# Mutations in a minibinder against a macadamia NAC domain protein

The target was NAC domain-containing protein 2-like isoform X1 from Macadamia integrifolia.

Target sequence: MDRGKEVKVSIPDLPGVRFRPDDCEVLYFLKDKLLGRLELPPGLIQENIDPYIYDPMELPKGDGFKRDKKAFFFTNKKENQTTKDGFWGHTTTEHIFDHDHILGLKKELVFSWAIQNQIIKTNWVSHEYSISPAIFSDEERRSIGEKIESYVVCGIHYKFVDPYDMSDEE

Starting binder sequence: MLSEEEEEKALRVARRLARQIFFFLKQGDYEDEEEAVEEELNAFEKAGFPLSVSADLVLDELRELIEEDRR

Predicted structure:
């Protein structure tokens, strides 16, 4: 019963701590980032890599991906999310609320390979979060400008098959 | 029996799957190359998007990637 087998020390990562923000937390990080007051340790949400131009298995995901199984990125929306071997396709959109107030949107994107004239969906998923302009004051909106509508967080992960999730219903 | 066009498509699929499996092996998600290939082919089938490629072809492509990386 020895602690020696666990990954116990990370700077700033503590043993057993995973970065798993819920939808509201992600959007509050985005809000604080836009206001210039985000206080997360560097590298938990990456800034210097556009995740949507990479095939996801080639995307540099940071040291924490093995632990968290998800990587987060601040980036800007793009009209075209095509990569070397495929593209990210939008599937669904969900409104995220804090109590009875809209906080933002959560889009799901799925990576597909494009091979000749065939599209093959993969299990790579991006959750893309956009903040609602309504949560900012008029002064804040003027200060931030167009980034409110263009700047997003995306979280990218691979959806390993769970037998219960893949049951066909007839 | 695959046509020449179908064989070329199968090779392209195998290469892409091999690059994905190579990433997972480096992450420690699998310990064995043959197991990883079989598990990933099965995952696509269970997701409703079965890949029409042989495990041997994927494994061949995976081993080439591993050899290139060892350089």
């Amino acid at each position: 019963m020895d602690r020696g087998k666990e990954v116990k020390v990370s700077i700033p990562d503590l043993p057993g701590v995973r970065f798993r923000p819920d939808d509201c937390e992600v959007l509050y990080f985005l809000k604080d980032k836009l206001l210039g007051r985000l206080e997360l340790p560097p590298g938990l949400i990456q800034e210097n890599i556009d995740p949507y131009i990479y095939d996801p298995m080639e995307l540099p995901k940071g040291d924490g991906f093995k632990r968290d199984k998800k990587a987060f990125f601040f980036t800007n929306k793009k009209e075209n999310q095509t990569t070397k071997d495929g593209f990210w396709g939008h599937t669904t959109t969900e409104h995220i609320f804090d109590h009875d107030h809209i906080l933002g949107l959560k889009k799901e994107l799925v990576f597909s390979w494009a091979i000749q004239n065939q599209i093959i969906k993969t299990n790579w998923v991006s959750h893309e979060y956009s903040i609602s302009p309504a949560i900012f004051s008029d002064e804040e909106r003027r200060s931030i400008g167009e980034k409110i509508e263009s700047y997003v967080v995306c979280g990218i992960h691979y959806k390993f098959v769970d037998p219960y999730d893949m049951s066909d219903e007839e | 029996m695959l046509s020449e066009e179908e064989e070329e498509k199968a090779l392209r699929v195998a290469r892409r799957l091999a690059r994905q499996i190579f990433f997972f092996l480096k992450q420690g998600d699998y310990e064995d190359e043959e197991e990883a290939v079989e598990e990933e082919l099965n995952a696509f089938e269970k997701a409703g998007f079965p890949l029409s490629v042989s495990a041997d072809l994927v494994l061949d492509e995976l081993r080439e990637l591993i050899e290139e990386d060892r350089r």

All structures and outcomes below were computed by prediction rather than measured in an experiment.

## Q20G+Q27K

Q20G+Q27K caused a large predicted loss of affinity, and the starting design remained the baseline. In the binder's first helix, Gln20 had packed against target Met57 and Tyr158 and hydrogen-bonded to Trp124 and Tyr158, whereas Gln27 only grazed target Phe65 and Lys66. The variant could not be placed reliably. Glycine removes the side chain and tends to destabilize helices, making Q20G the likelier cause, although the mutations were not separated.

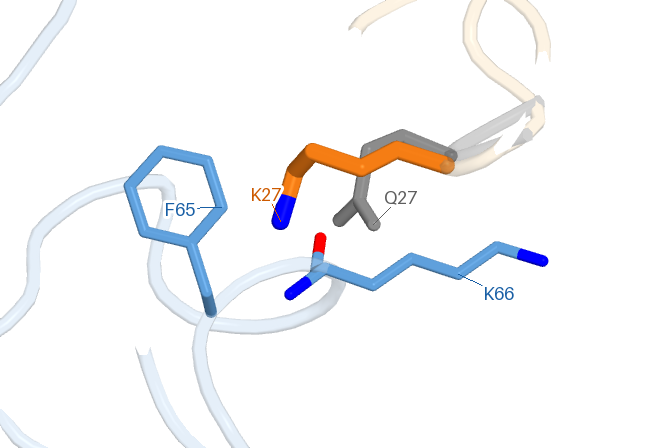
Q27K laid onto the earlier pose near target Phe65 and Lys66, with the old side chain gray, the new one orange and target residues blue. Here and below, any dashes link polar atoms that lie close in one sampled model; some don't hold up in repeat predictions, and the text doesn't count them.

## K9F

With K9F, predicted affinity rose. Lys9, early in the binder's first helix, had packed against and hydrogen-bonded to target Gln118. Phenylalanine gave up that bond but lay against target Ile115, Gln116, Gln118 and Ile120, while binder Glu40 gained packing on target Tyr158. Covering the isoleucines with a nonpolar ring was probably worth more than the lysine's polar contact. This variant became the baseline.

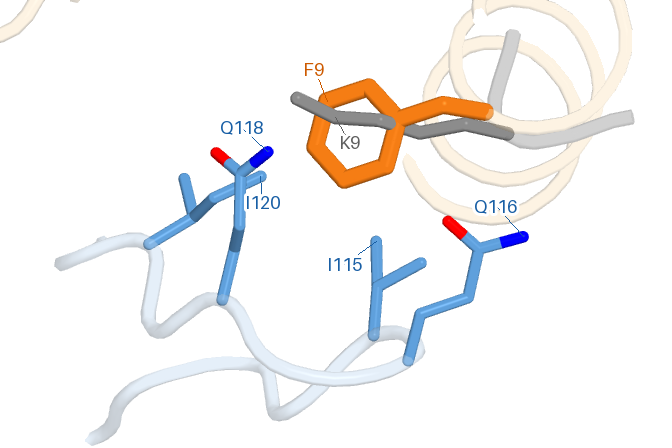
K9F with target Ile115, Gln116, Gln118 and Ile120.

## Q20D+A43V

Predicted affinity fell sharply with Q20D+A43V, which was not kept. The shorter, charged Asp20 retained the hydrogen bond to target Trp124 but lost glutamine's contacts with Met57 and Tyr158. In the binder's second helix, Val43 touched target Phe160, where alanine had touched Val161.

Binder Arg19 and Gln27 found new contacts, but Val13, Asp29 and Glu40 lost their packing on target Ile115, Phe160 and Tyr158, respectively. A carboxylate may be poorly suited to the largely nonpolar surroundings of position 20, though this pair alone could not establish that.

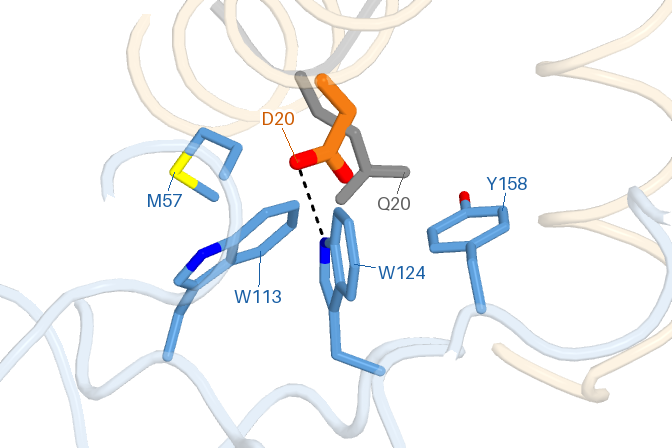
Q20D with target Met57, Trp113, Trp124 and Tyr158.

## F9M+R19A

F9M+R19A gave a large predicted loss and was discarded. Methionine still reached target Ile115 and Gln116, but no longer Gln118 or Ile120. Further along the binder's first helix, Ala19 gave up arginine's salt bridge to target Asp85 and only brushed Met57. Binder Glu40 and Phe44 also lost packing on target Tyr158 and Thr122, respectively. Reduced nonpolar coverage, the missing charge pair or both could have been responsible.

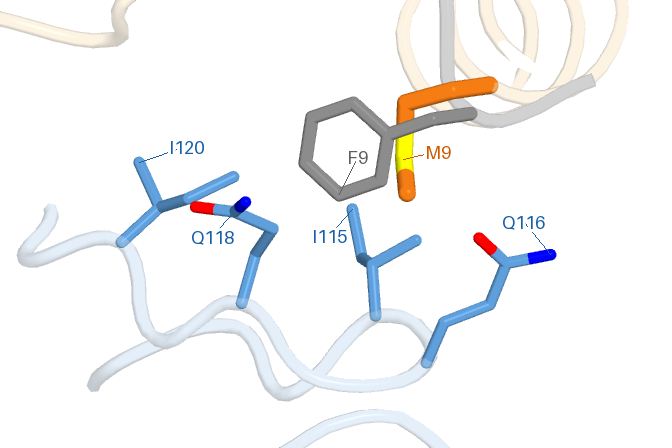
F9M with target Ile115, Gln116, Gln118 and Ile120.

## E40R

E40R lowered predicted affinity steeply, leaving the baseline unchanged. From the binder's second helix, Glu40 had hydrogen-bonded to target Tyr158 and packed against it. With arginine, no dependable binding arrangement emerged. Glutamate can accept a hydrogen bond from a tyrosine hydroxyl, and the longer, positively charged arginine, a donor, probably could not fill that role.

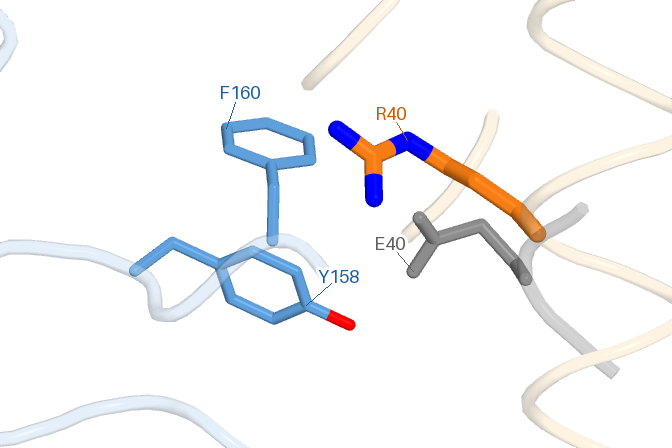
E40R laid onto the earlier pose beside target Tyr158 and Phe160.

## Q20W+Q27W

A large predicted loss followed Q20W+Q27W, and neither mutation was retained. Binder Gln20 had linked target Trp124 and Tyr158 by hydrogen bonds, while Gln27 made only glancing contact with target Phe65, Lys66 and Lys69. The position of the mutated binder was uncertain. The bulky indole rings may have crowded the interface or disrupted its hydrogen bonding, but their separate effects were unknown.

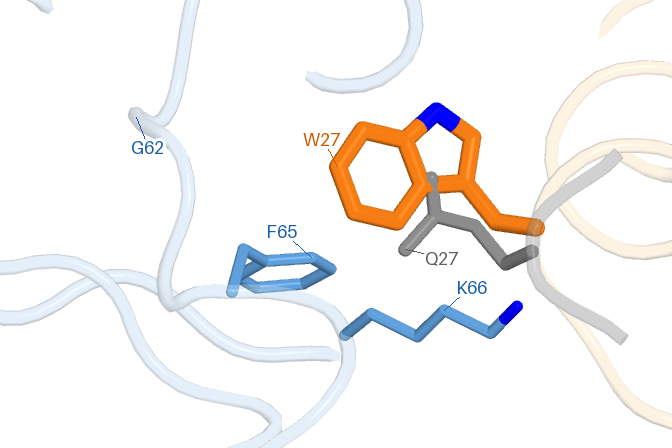
Q27W laid onto the earlier pose near target Gly62, Phe65 and Lys66.

## L17N+Q20V

For L17N+Q20V, predicted affinity dropped far below the baseline, which stayed in place. Binder Leu17 had rested on target Trp113, about a helical turn from Gln20. Asparagine made that nonpolar position polar, while valine removed the amide that bonded to target Trp124 and Tyr158. Both residues also favor helices less than those they replaced. Any of these effects might explain why no reliable complex was obtained.

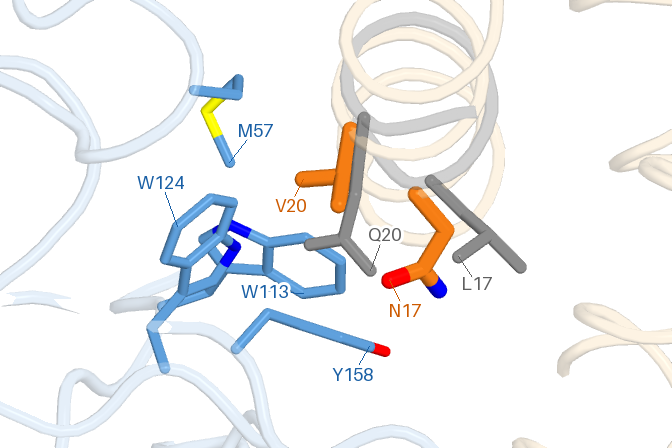
L17N+Q20V laid onto the earlier pose with target Met57, Trp113, Trp124 and Tyr158.

## F24I

F24I alone produced a large predicted loss and was dropped. Phe24, late in the binder's first helix, had nestled against target Trp124, Tyr158 and Phe160. The isoleucine variant had no well-defined placement. Because isoleucine is also hydrophobic, the result suggested that this aromatic cluster needed the reach and flat face of a ring.

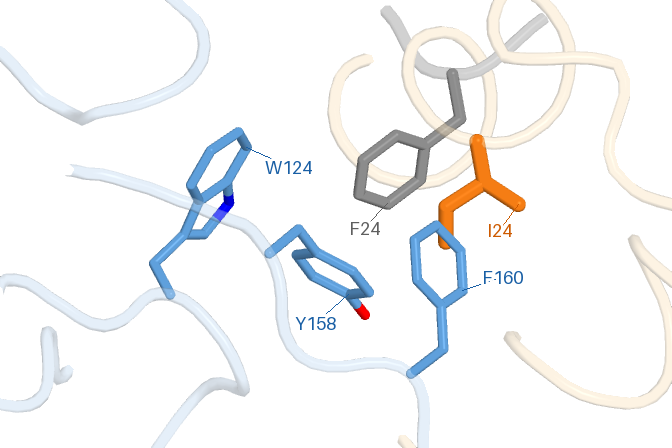
F24I with target Trp124, Tyr158 and Phe160.

## F44Q

Predicted affinity was essentially unchanged by F44Q, so the baseline kept phenylalanine. In the binder's second helix, Phe44 had packed against target Trp113 and Thr122. Glutamine instead formed a hydrogen bond to the backbone of target Lys121. The new bond may have offset the lost packing, and an aromatic ring appeared dispensable here.

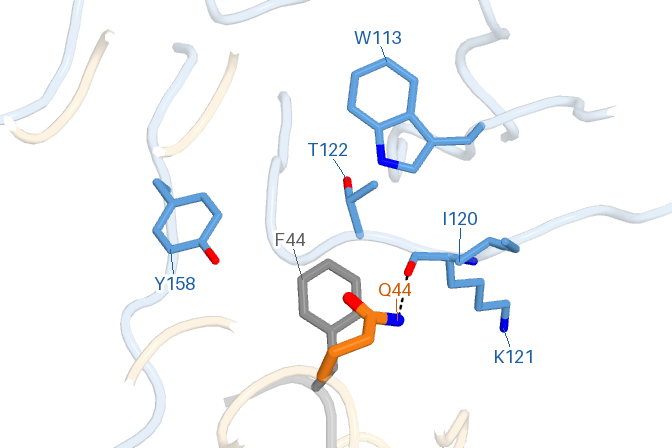
F44Q with target Trp113, Ile120, Lys121, Thr122 and Tyr158.

## Y30T

Y30T brought a steep fall in predicted affinity and was not carried forward. Tyr30, in the loop between the binder's first two helices, had lain against target Phe160. With threonine, the complex could not be modelled with confidence. The short side chain probably could not replace the contact between rings, although an effect on the loop's shape was also possible.

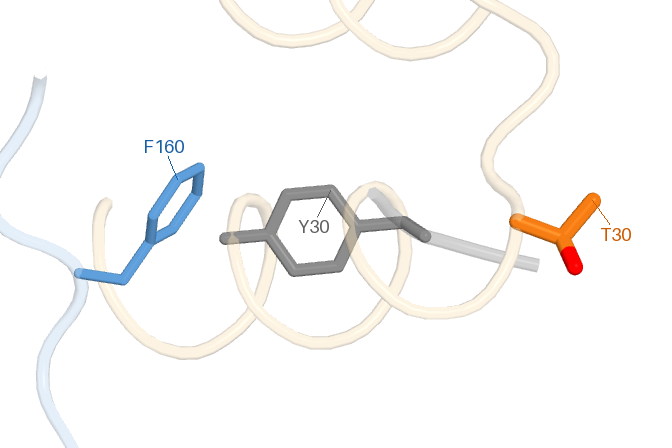
Y30T laid onto the earlier pose beside target Phe160.

## Y30R

The predicted loss from Y30R was also large, and the baseline retained Tyr30. Arginine offered more reach toward target Phe160 than threonine, and its guanidinium group can stack on aromatic rings, yet the binder's placement was again unreliable. Together, these substitutions suggested that length or polarity could not stand in for the tyrosine ring.

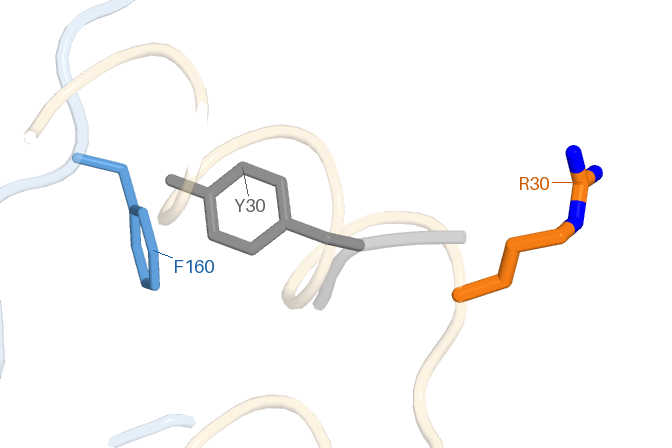
Y30R laid onto the earlier pose beside target Phe160.

## N42R+A47N

N42R+A47N yielded a predicted gain. Both positions lay in the binder's second helix, and position 42 had no consistent contact with the target before or after mutation. Ala47 had scarcely reached target Asn123, whereas Asn47 hydrogen-bonded to it, as amide side chains readily do with each other. Binder Val13 meanwhile lost its packing on target Ile115.

The new bond was the most direct explanation, but an indirect contribution from Arg42 could not be excluded. Both mutations joined K9F in the baseline.

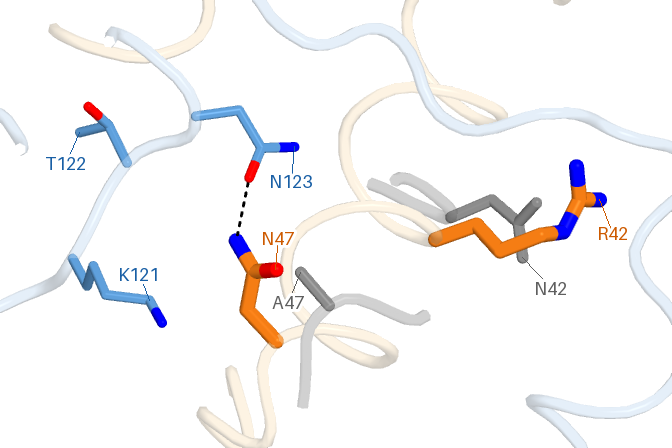
N42R+A47N with target Lys121, Thr122 and Asn123.

## R12Y+F24G

Predicted affinity fell heavily with R12Y+F24G, and the pair was set aside. Binder Arg12 had packed along target Ile115 and Gln116, and Phe24 against target Trp124, Tyr158 and Phe160. No trustworthy arrangement was found for the variant. Given the result for F24I, removing the ring at position 24 could have sufficed, so little could be inferred about Tyr12.

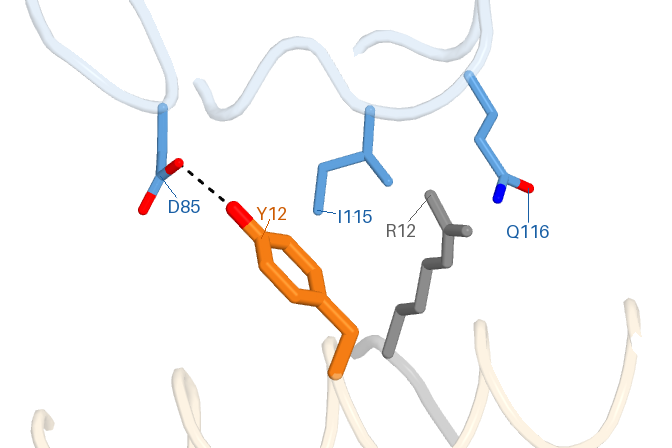
R12Y with target Asp85, Ile115 and Gln116.

## L17M+Q20W

L17M+Q20W led to a large predicted loss and did not replace the baseline. Binder Met17 preserved leucine's contact with target Trp113. Trp20 packed broadly against target Met57, Trp113, Thr122, Trp124 and Tyr158, but glutamine's hydrogen bonds to Trp124 and Tyr158 disappeared, and binder Phe23 lost contact with target Met57. Wider packing apparently did not compensate for the missing bonds, although a cost from Met17 remained possible.

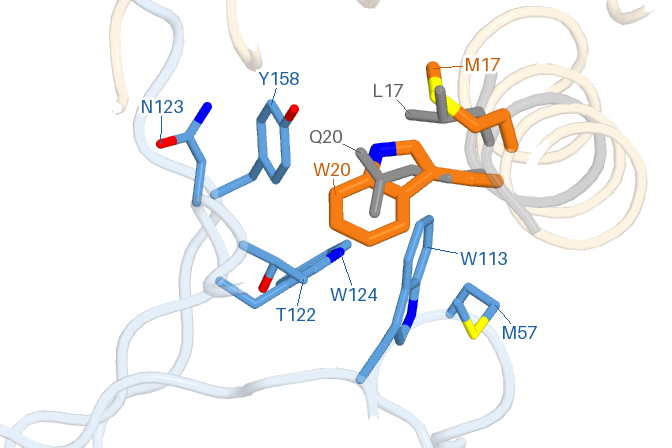
L17M+Q20W with target Met57, Trp113, Thr122, Asn123, Trp124 and Tyr158.

## E40Y+F44D

With E40Y+F44D, predicted affinity declined sharply, and the baseline was retained. Binder Tyr40 still hydrogen-bonded to and packed against target Tyr158. Asp44, however, abandoned phenylalanine's contacts with target Trp113, Ile120 and Thr122 and only skimmed Asn123 and Tyr158. Binder Leu17 lost contact with target Trp113, and Gln20 with Tyr158, while Arg19 gained a salt bridge to target Asp55.

Since glutamine had been tolerated at position 44, losing the ring seemed an insufficient explanation. Aspartate's charge or the bulk of Tyr40 may have disturbed the center of the interface.

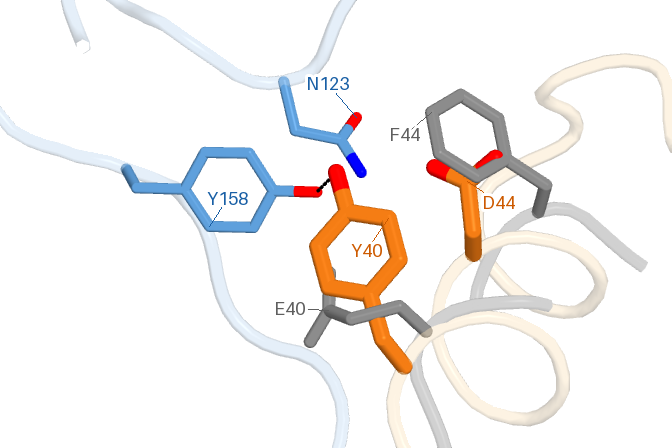
E40Y+F44D near target Asn123 and Tyr158, with the old binder laid onto the new pose.

## A43V+F49N

Predicted affinity rose with A43V+F49N, which became the new baseline. Binder Val43 kept alanine's contact with target Val161 and extended to Asn123. In the loop after the binder's second helix, Asn49 maintained phenylalanine's packing on target Ile120 and added a hydrogen bond to the backbone of Lys121. Binder Gln20 gained contact with target Trp113, while Phe44 lost contact with Trp113 and Thr122.

Fuller packing and a polar partner for the target's strand may both have helped. Valine's presence here also suggested that Q20D had driven the earlier predicted loss from Q20D+A43V.

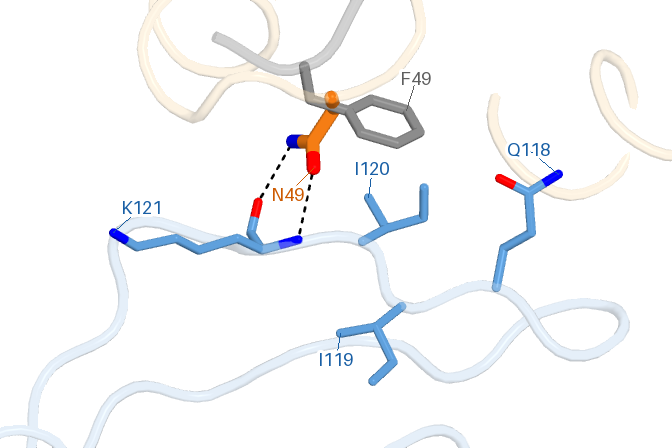
F49N with target Gln118, Ile119, Ile120 and Lys121.

## K46E+S52L

K46E+S52L left predicted affinity about level and was not adopted. Neither Lys46, in the binder's second helix, nor Ser52, in the following loop, had engaged the target consistently. Glu46 made only marginal contact with target Val161, and Leu52 made none that persisted. Their peripheral locations probably explained the tolerance of a charge reversal and an added hydrophobic group.

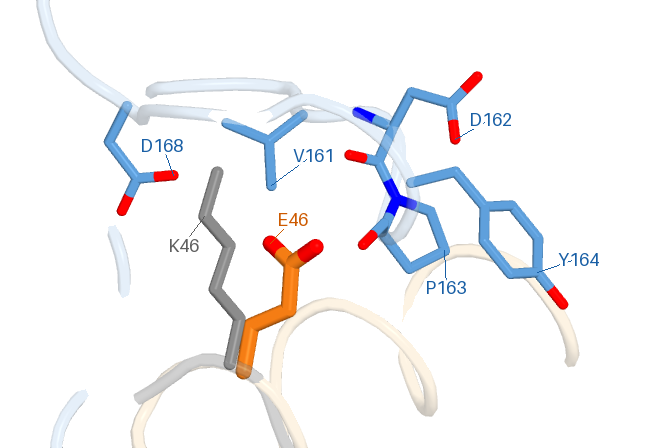
K46E with target Val161, Asp162, Pro163, Tyr164 and Asp168.

## R16H

R16H produced no clear predicted gain or loss, and the baseline kept arginine. In the binder's first helix, Arg16 had packed against target Asp85, Trp113 and Ile115 and formed a salt bridge with Asp85. Histidine preserved the packing without the bridge, suggesting that covering this surface mattered more than the charge at this position.

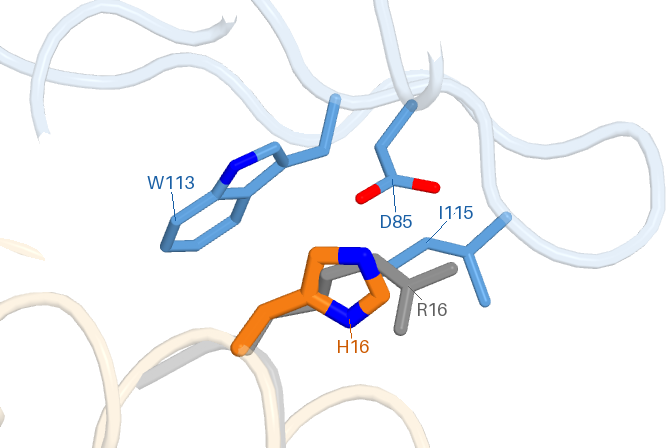
R16H with target Asp85, Trp113 and Ile115.

## The final design and the target's preferences

The best design carried K9F+N42R+A43V+A47N+F49N. It showed a large predicted gain in affinity over the starting binder, and its interface was modelled with confidence.

Final binder sequence: MLSEEEEEFALRVARRLARQIFFFLKQGDYEDEEEAVEEELRVFEKNGNPLSVSADLVLDELRELIEEDRR

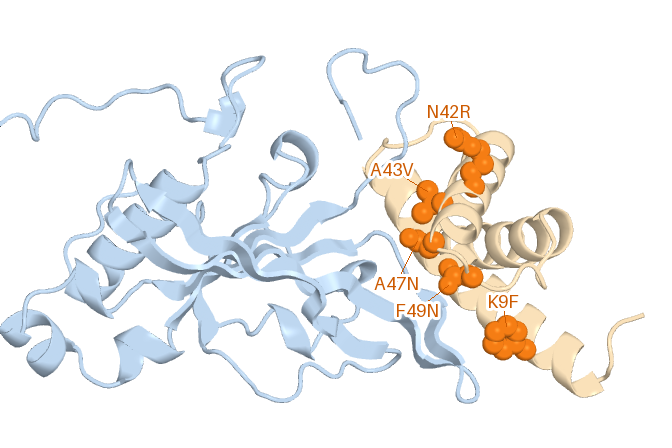
The final complex, with the target pale blue, the binder pale orange and side chains that differ from the start shown as orange spheres.

The predictions favored a binder that engaged target Trp124, Tyr158 and Phe160 with both rings and hydrogen bonds. Binder Phe24 and Tyr30 supplied aromatic packing, and Glu40 bonded to target Tyr158. Binder Gln20 bonded to target Trp124 and Tyr158, and every variant replacing it suffered a large predicted loss, although each carried another mutation.

Around this center, the predictions favored phenylalanine at binder position 9, over target Ile115 and Ile120. They also favored, as parts of paired mutations, valine at 43 against target Val161 and asparagines at 47 and 49, bonding to target Asn123 and the Lys121 backbone. Nonpolar Leu17 and Phe23 and the salt bridges from Arg19 to target Asp55, Glu58 and Asp85 persisted in the final binder, but their individual contributions were not isolated. Binder positions 16, 44, 46 and 52 tolerated some change.

The predictions argued against removing the rings at binder positions 24 and 30, placing arginine at 40, or combining tyrosine at 40 with aspartate at 44. They also disfavored trading the hydrogen bonds of Gln20 for a larger packing surface.